A nanobody against a peptidase inhibitor I36 protein

The binder covered a patch of β-strands and neighbouring loops on its target, a peptidase inhibitor family I36 protein from Pseudonocardiaceae. The strands offered tyrosines, isoleucine and arginine, while the loops added small polar residues, glycines and a glutamate. The binder was a 113-residue nanobody (VHH). All structures and binding outcomes described here were computed, and none was measured in a laboratory.

Target sequence: MSLRTKVSAAVVGAATIGGMLVAAPGAFADECWKQPNETRICTAYPGSGGELRLYTYPPASAGADYKMQGTDSLGRPVHLDRAKAGGWDGPLGGGNGSTAILSRQGTAWRACVNVGNNQYHCTVWA

Starting binder sequence: QVQLVESGGGLVQPGRSLRLSCAASGYTLRFADMAWYRQAPGKQRELVASIVGELSINYADSVKGRFTISRDNGKNTVYLQMNSLKPEDTAVYYCNVGLGRYWGQGTQVTVSS

Co-folded model of the target and the binder:
């Protein structure tokens, strides 16, 4: 059984610039923003460096589901967790640097990266 | 140290094509978000094209159908194929990686008769 440390994002005072949520200076905080094509991106900044991102892709067509993917800019092992009543399902879709792309299924997700020694850093749930 | 080097700009006649390249070092583009921006004299820098995650590709309305952004992970390089160039495409084109975090020096594109 792997030991994982869940790290909740500290939501610091945020500013919106050009439709992007921007973390305040001097804080290690996740930020979420939308792209013009409606893709939502939440970014976390692990203390070990790099950028961890959770993407929510808009439906490819009417009636299709949203899609979820996580990436780590340093190519580290990354996975997804899917929220459910009383906990979450995960690790899901793991890979080095990027996860599989999975259907959102109407719930919140996060991306998590192994920053070494089975310690994990995660994005906010979104 | 992350460095981004744009190339492929130049002077061309309207209706012609150019391919811009942005080679990255110190940062692996395979897992990165990347974009091309441009800035014409006296104007704000504007998004031209982006690849965000694996599935999200976006274009400014003014370039849709004419420009194509792409990535070659083996060469750690992002491209902008610019077809049917117009005088209003004249600008300095900037490569951006990491959603605004890293920027290249820019390459000049001039479209004039």
């Amino acid at each position: 059984m792997s030991l994982r440390t869940k790290v909740s994002a500290a939501v610091v005072g945020a500013a919106t610039i050009g439709g992007m949520l921007v973390a305040a200076p001097g804080a290690f905080a996740d930020e979420c923003w939308k792209q013009p094509n409606e893709t939502r991106i939440c970014t976390a900044y692990p203390g070990s460096g790099g950028e961890l991102r959770l993407y929510t892709y808009p439906p490819a067509s009417a009636g299709a589901d949203y899609k979820m993917q996580g990436t780590d800019s340093l190519g580290r092992p990354v996975h997804l967790d899917r929220a459910k009543a009383g906990g979450w399902d995960g690790p899901l879709g793991g890979g080095n640097g990027s996860t599989a792309i999975l259907s959102r299924q109407g719930t919140a997700w996060r991306a998590c990266v192994n920053v070494g020694n089975n310690q994990y850093h995660c994005t906010v749930w979104a | 140290q992350v460095q981004l080097v744009e190339s492929g700009g130049g002077l061309v006649q309207p209706g012609r094509s150019l391919r811009l390249s942005c080679a990255a070092s110190g940062y692996t583009l395979r897992f990165a978000d990347m974009a091309w921006y441009r800035q014409a004299p006296g104007k704000q820098r504007e998004l031209v094209a982006s690849i965000v995650g694996e599935l999200s590709i976006n274009y400014a309305d003014s370039v849709k159908g004419r420009f194509t952004i792409s990535r070659d992970n083996g060469k750690n390089t992002v491209y902008l194929q610019m077809n049917s160039l117009k005088p209003e495409d004249t600008a300095v084109y900037y490569c951006n990686v990491g959603l605004g975090r890293y920027w290249g020096q820019g390459t000049q594109v001039t479209v004039s008769s």

Residues are numbered sequentially along each chain, without an antibody numbering scheme. In the starting model, the binder's CDR1 loop reached target Glu51, Arg53, Tyr55 and the loops around Gly75 and Gly97. CDR2 lay across target Ile41, Tyr55 and Tyr57, and CDR3 met target Ile41, Arg53 and Glu51. Each variant was made from the best design so far, called the baseline, and compared with it.

1. Introducing E54K+G98E into the binder sharply decreased its predicted affinity for the target. In the baseline, CDR2 Glu54 hydrogen-bonded to target Gln69, touched target Ile101 and made a backbone hydrogen bond to target Tyr57. CDR3 Gly98 only grazed target Arg53. Glutamate beside that arginine might look attractive, but it needs room that glycine does not, and lysine reversed the charge at position 54. The variant could not be placed reliably on the target, so neither edit could be singled out. The starting design remained the baseline.

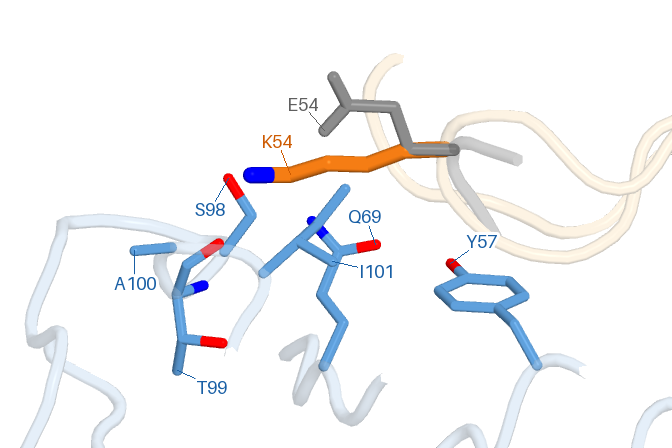
E54K laid onto the earlier design's pose near target Tyr57, Gln69 and Ile101, with the old side chain gray, the new one orange and target residues blue. Here and below, any dashes link polar atoms that lie close in one sampled model; the text follows the consensus of the predictions, so the two can differ.

2. With Y27R+D33Q, the complex was predicted to form far less readily. Both positions were in CDR1, where Tyr27 had hydrogen-bonded to target Glu51, and Asp33 had formed a salt bridge with target Arg53 and a hydrogen bond with target Tyr55. Glutamine is longer than aspartate and uncharged, so it could not preserve that salt bridge. Arginine could in principle pair with Glu51, but no dependable complex emerged to show this, and the edits were dropped.

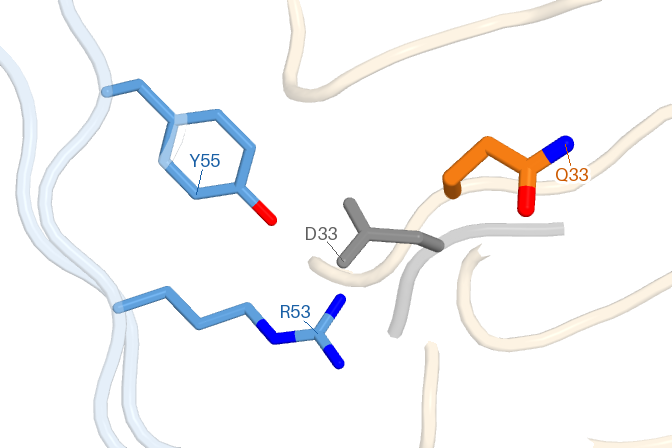
D33Q beside target Arg53 and Tyr55.

3. The next change was F31I+D33G, and the modelled outcome was a steep decline in binding. The ring of CDR1 Phe31 had rested against target Gly75, Asn96, Gly97 and Ser98. Glycine-rich loops expose backbone that a flat ring can cover, and branched isoleucine probably fitted it less well. Glycine at position 33 also removed the side chain that engaged target Arg53 and Tyr55. Either loss could explain why the binder found no convincing position.

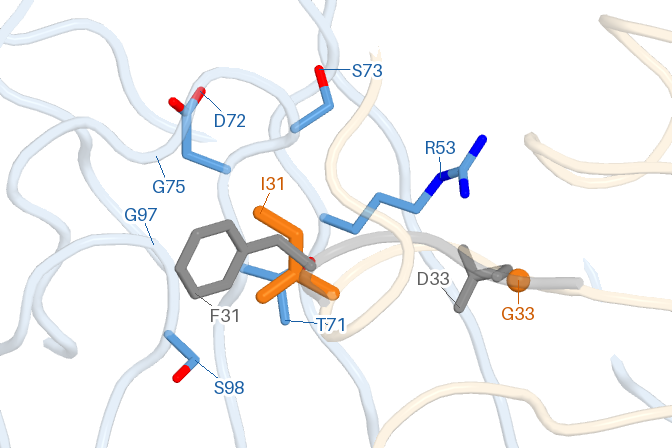
F31I and D33G with target Arg53, Ser73, Gly75, Gly97 and Ser98.

4. The F31M+R101Q variant was predicted to engage the target far less strongly than the baseline did. Methionine kept position 31 hydrophobic but exchanged a rigid ring for a flexible chain. In CDR3, glutamine removed the charge with which Arg101 had paired with target Glu51. The new arrangement was too uncertain to read, and the baseline stood.

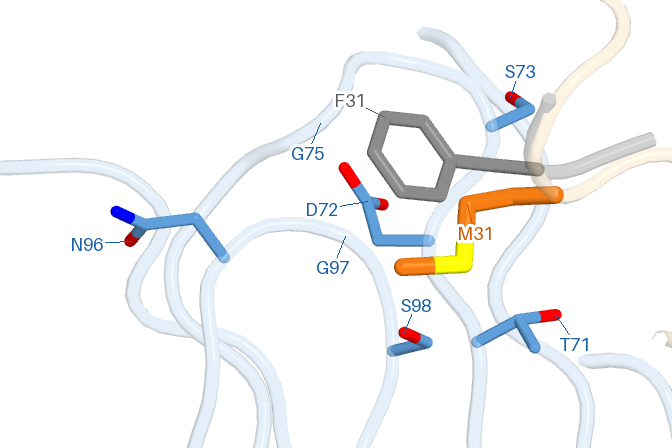
F31M laid onto the earlier design's pose, near target Gly75, Asn96, Gly97 and Ser98.

5. Introducing G53S+L55Y into CDR2 greatly lowered the computed affinity. Binder Gly53 had lightly brushed target Tyr55 and Tyr57, while Leu55 lay against target Tyr57 and Ile101. Both replacements added bulk, so crowding was a plausible cause, although the model gave no trustworthy placement to confirm it. A glycine with little contact may still matter, because it lets a loop turn tightly or approach closely.

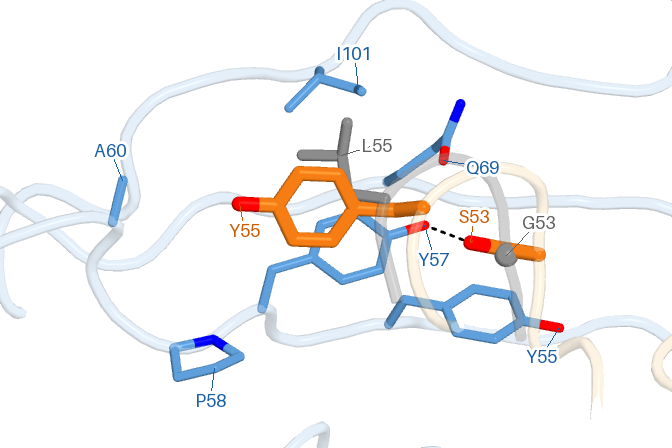
L55Y and G53S near target Tyr55, Tyr57, Gln69 and Ile101.

6. After D33T+V52E+R101L, the complex was expected to form much less readily. These edits removed the binder's charged partners for both target Arg53 and target Glu51. They also put a carboxylate where CDR2 Val52 had nestled against target Gln35, Ile41 and Tyr55, and burying a charge beside hydrophobic side chains is usually costly. With three plausible causes and no settled binding mode, the loss could not be apportioned.

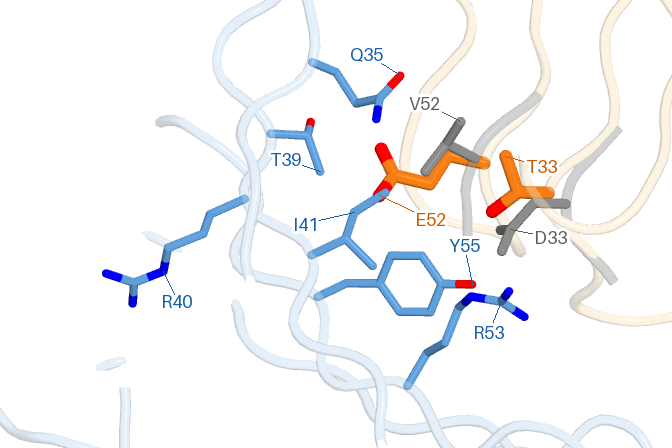
V52E and D33T laid onto the earlier design's pose, near target Gln35, Ile41, Arg53 and Tyr55.

7. The binder next received E54G+L99Q, and the predicted outcome was an improvement. Gly54 gave up glutamate's side-chain contacts but made backbone hydrogen bonds to both target Tyr57 and Gln69, perhaps helped by glycine's flexibility. In CDR3, Gln99 kept leucine's contacts with target Ile41 and Arg53, and added hydrogen bonds to target Gln35 and Arg4, the latter through its backbone as well. Elsewhere, binder Asn58 gained a hydrogen bond to target Asn37, while the Asp33 salt bridge and the bond from Ser56 to target Thr39 disappeared. The pair shared the credit, and this variant became the baseline.

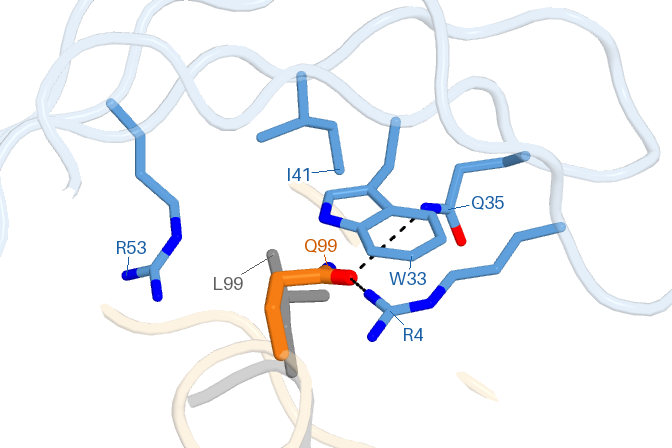
L99Q among target Arg4, Gln35, Ile41 and Arg53.

8. The M34V+Q99L variant engaged the target less strongly than the new baseline in the prediction. Leucine at position 99 lost the side-chain hydrogen bonds to target Arg4 and Gln35, but kept the backbone bond and the contacts with Ile41 and Arg53. The binder's Asp33 salt bridge returned. Neither methionine nor valine at CDR1 position 34 made steady contact with the target, so any effect there was presumably indirect, through the support of the loop. The variant was set aside.

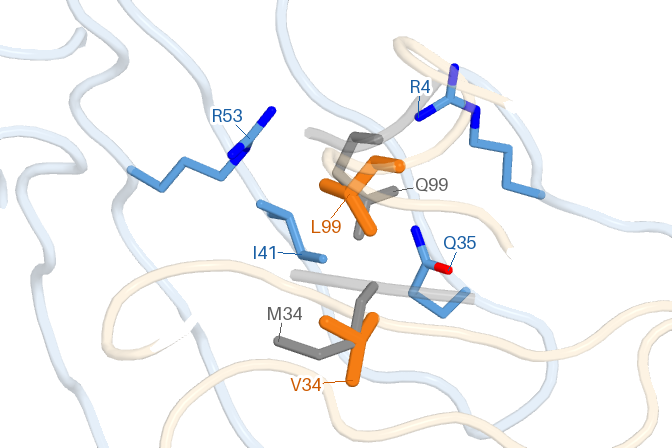
Q99L and M34V, with target Arg4, Gln35, Ile41 and Arg53.

9. Introducing F31L+V52I+Q99L decreased the predicted affinity by a wide margin, and the binder no longer docked convincingly. Leucine at position 99 had been compatible with a well-defined complex before, so suspicion fell on the other edits. Leu31 lacked the ring that had covered the target's glycine-rich loops, and Ile52 added a carbon where valine already met target Ile41 and Tyr55. Keeping both residues hydrophobic was not enough, which suggested that shape mattered.

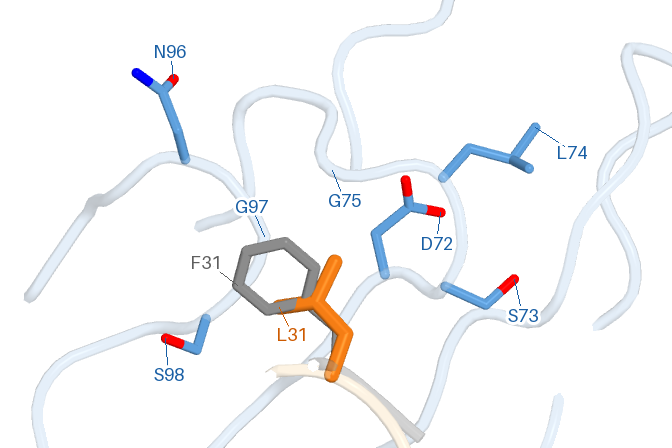
F31L beside target Ser73, Gly75, Asn96, Gly97 and Ser98.

10. With T28N+Q99L, the complex was predicted to form about as readily as before. CDR1 position 28 only skimmed target Ser73, whether it held threonine or asparagine. Leu99 stayed against target Ile41 and Arg53 without glutamine's hydrogen bonds, while binder Asp33 regained its salt bridge and Ser56 touched target Thr39. These exchanges may have balanced. The tie suggested that E54G had supplied much of the gain in variant 7, and that M34V had been the costly edit in variant 8, though T28N left some doubt about both. Variant 7 remained the baseline.

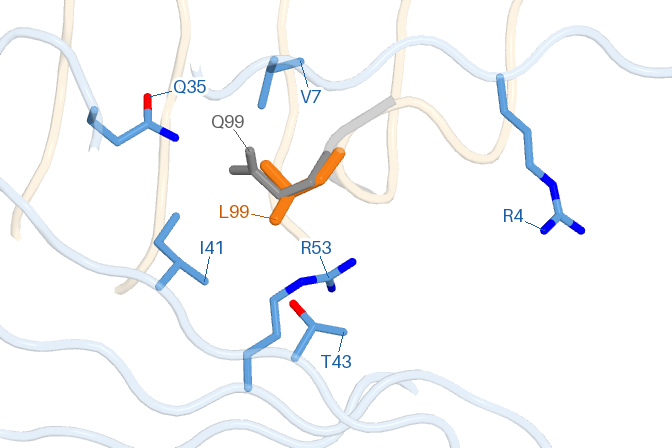
Q99L near target Arg4, Gln35, Ile41 and Arg53.

11. The edits G53R+N58I were made in CDR2, and the computed outcome was a large decline. Arginine put a long, charged side chain where glycine had sat just within reach of target Tyr55, Tyr57 and Gln69. Isoleucine removed the amide that had hydrogen-bonded to target Asn37. Crowding at position 53 would agree with variant 5, but no credible complex was obtained, and N58I could also have contributed.

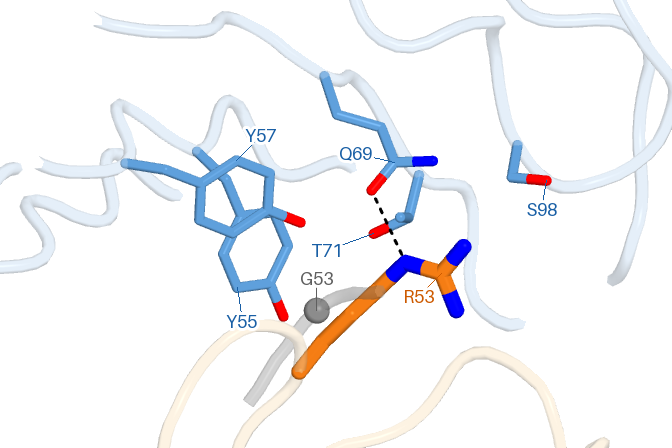
G53R near target Tyr55, Tyr57 and Gln69.

12. The T28N+N58Y+Q99L variant was predicted to engage the target far more strongly than the baseline did. It differed from variant 10 only by N58Y, which tied the gain to tyrosine in this background. Asn58 had touched and hydrogen-bonded to target Asn37, whereas Tyr58 gave up that bond and lay against both Pro36 and Asn37. Aromatic rings pair well with proline, and the broader contact probably helped seat the binder. Framework Leu47 also reached target Pro36, Ser56 recovered its hydrogen bond to target Thr39, and the Asp33 salt bridge returned. Leu99 retained the backbone bond to target Arg4 and the contacts with Ile41 and Arg53, while Asn28 stayed peripheral. All three edits passed into the new baseline.

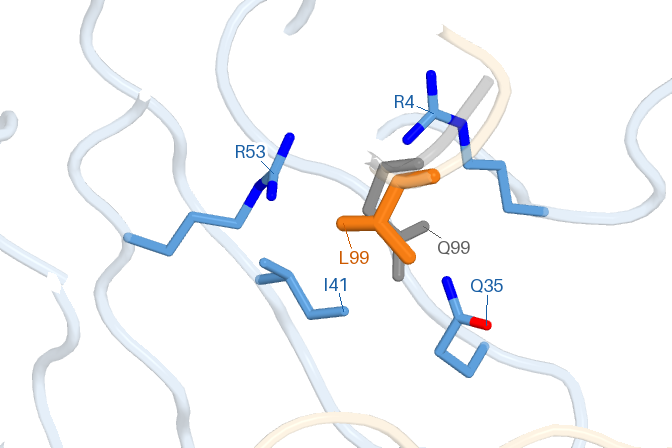
Q99L with target Arg4, Gln35, Ile41 and Arg53.

13. Introducing D33S+L99H cut the modelled affinity severely and left the binder's position unresolved. Both baseline residues had contacted target Arg53, Asp33 through its charge and Leu99 through close packing. Serine is short and neutral, and histidine's rigid, polar ring may have fitted poorly by target Ile41, where leucine and glutamine had both been accommodated. The edits were discarded.

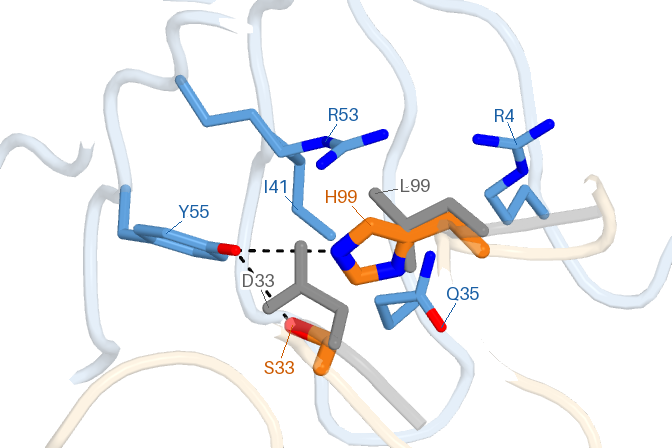
L99H and D33S near target Ile41, Arg53 and Tyr55.

14. With F31M+L55G, the complex was predicted to form far less readily. Binder Phe31 had covered target Ser73, Gly75, Asn96 and Gly97, and Leu55 had leaned on target Tyr57 and Ile101. The edits took away the ring at one site and the whole side chain at the other. Lost hydrophobic contact was a reasonable explanation, although the model could not say where this variant sat.

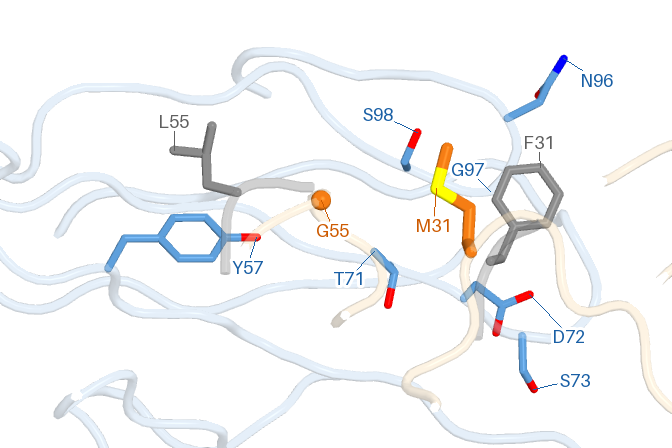
F31M and L55G laid onto the earlier design's pose, near target Tyr57, Ser73, Asn96 and Gly97.

15. The next change was Y27L+G54V+R101K, and predicted binding declined heavily, with no reliable complex. Leucine could not replace the hydrogen bond from binder Tyr27 to target Glu51. Lysine kept the charge of Arg101 but lacked its broad guanidinium group for pairing with the same glutamate. Branched valine may also have strained the backbone with which Gly54 bonded to target Tyr57 and Gln69. These possibilities could not be separated.

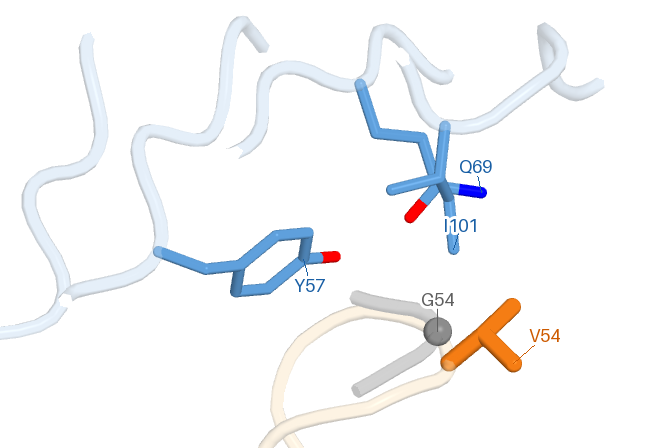
G54V laid onto the earlier design's pose, beside target Tyr57, Gln69 and Ile101.

16. The D33N+L55G variant was expected to engage the target far less strongly than the baseline, and it was modelled in a different pose. Asn33 touched and hydrogen-bonded to target Tyr57, in place of aspartate's bonds to Arg53 and Tyr55. Gly55 had only a glancing contact with target Ala60, where leucine had met Tyr57 and Ile101. Asparagine is nearly the same shape as aspartate, so the shift hinted that charge helped position the binder, but losing the leucine could equally have moved it.

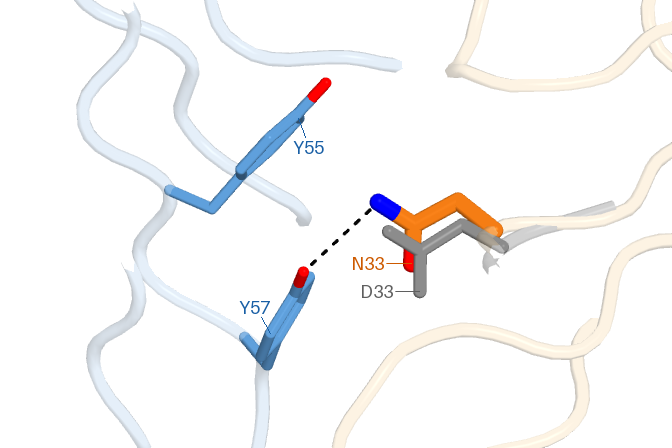
D33N near target Tyr55 and Tyr57, with the old binder laid onto the new pose.

17. Introducing Y27H+L55F+R101Q greatly decreased the predicted affinity. Both of the binder's main partners for target Glu51 were altered, with shorter histidine replacing tyrosine and neutral glutamine replacing arginine. Phenylalanine put a ring into the leucine site by target Tyr57 and Ile101, much as tyrosine had in variant 5. The placement was too doubtful to show which edit mattered most.

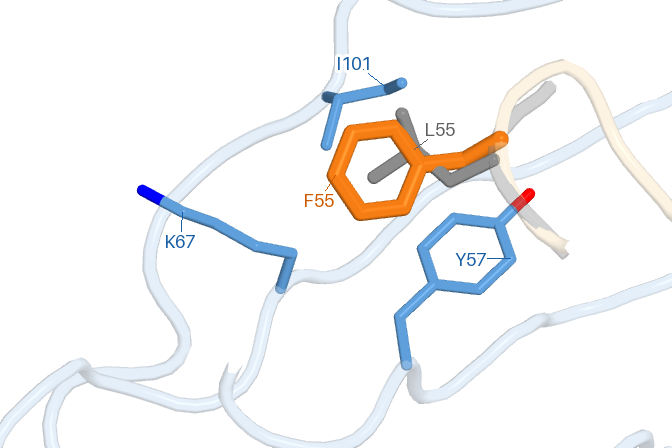
L55F beside target Tyr57, Lys67 and Ile101.

18. After G53F+Y102W, the complex was computed to form much less readily and had no well-defined geometry. CDR3 Tyr102 had been only at the fringe of target Glu51. Phenylalanine at position 53 needed considerable space near target Tyr55, Tyr57 and Gln69. Since the other variants that replaced Gly53 had also fared badly, it was the likelier cause, although the larger tryptophan could not be cleared.

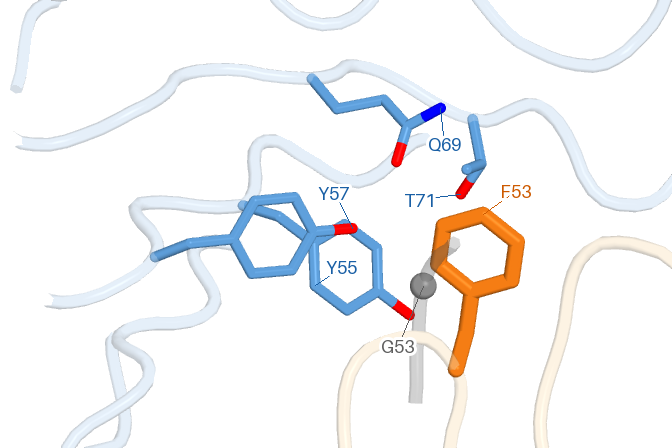
G53F near target Tyr55, Tyr57, Gln69 and Thr71.

The best design overall was variant 12, which carried T28N+E54G+N58Y relative to the start, with position 99 back at leucine. It was predicted to bind far better than the starting design, and its interface was modelled with confidence.

Final binder sequence: QVQLVESGGGLVQPGRSLRLSCAASGYNLRFADMAWYRQAPGKQRELVASIVGGLSIYYADSVKGRFTISRDNGKNTVYLQMNSLKPEDTAVYYCNVGLGRYWGQGTQVTVSS

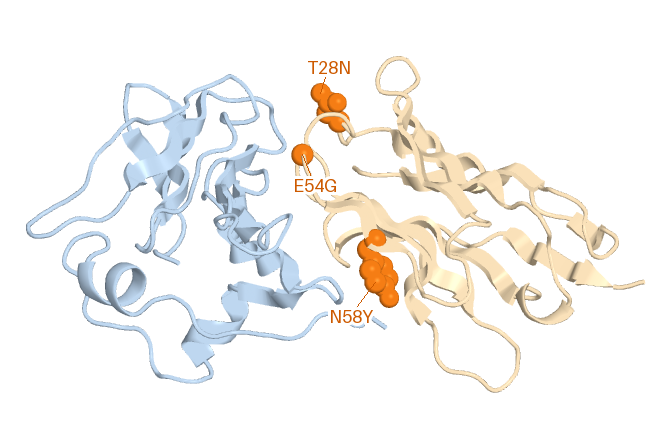
The whole final complex, with the target pale blue, the binder pale orange and the side chains that differ from the start as orange spheres.

For this target, the predictions favored a tyrosine at binder position 58, lying against target Pro36 and Asn37, with Leu47 close by. This was the best-supported single gain. In the rest of CDR2, they favored glycines at 53 and 54, the latter bonding through its backbone to target Tyr57 and Gln69. Val52 against target Ile41 and Leu55 against target Tyr57 and Ile101 supplied compact hydrophobic contacts, and Ser56 hydrogen-bonded to target Asn37 and Thr39.

In the other loops, the predictions favored a phenylalanine ring at 31 over the target's glycine-rich loops, aspartate at 33 facing target Arg53 and Tyr55, and Tyr27 with Arg101 around target Glu51. Position 99 accepted leucine or glutamine against target Ile41 and Arg53, and position 28 took threonine or asparagine. They argued against adding a side chain at 53, removing the ring at 31, neutralizing 33, resizing 52 or 55, and disturbing the partners of target Glu51. Those cautions came from combined edits, mostly without a dependable structure, so each remained an inference.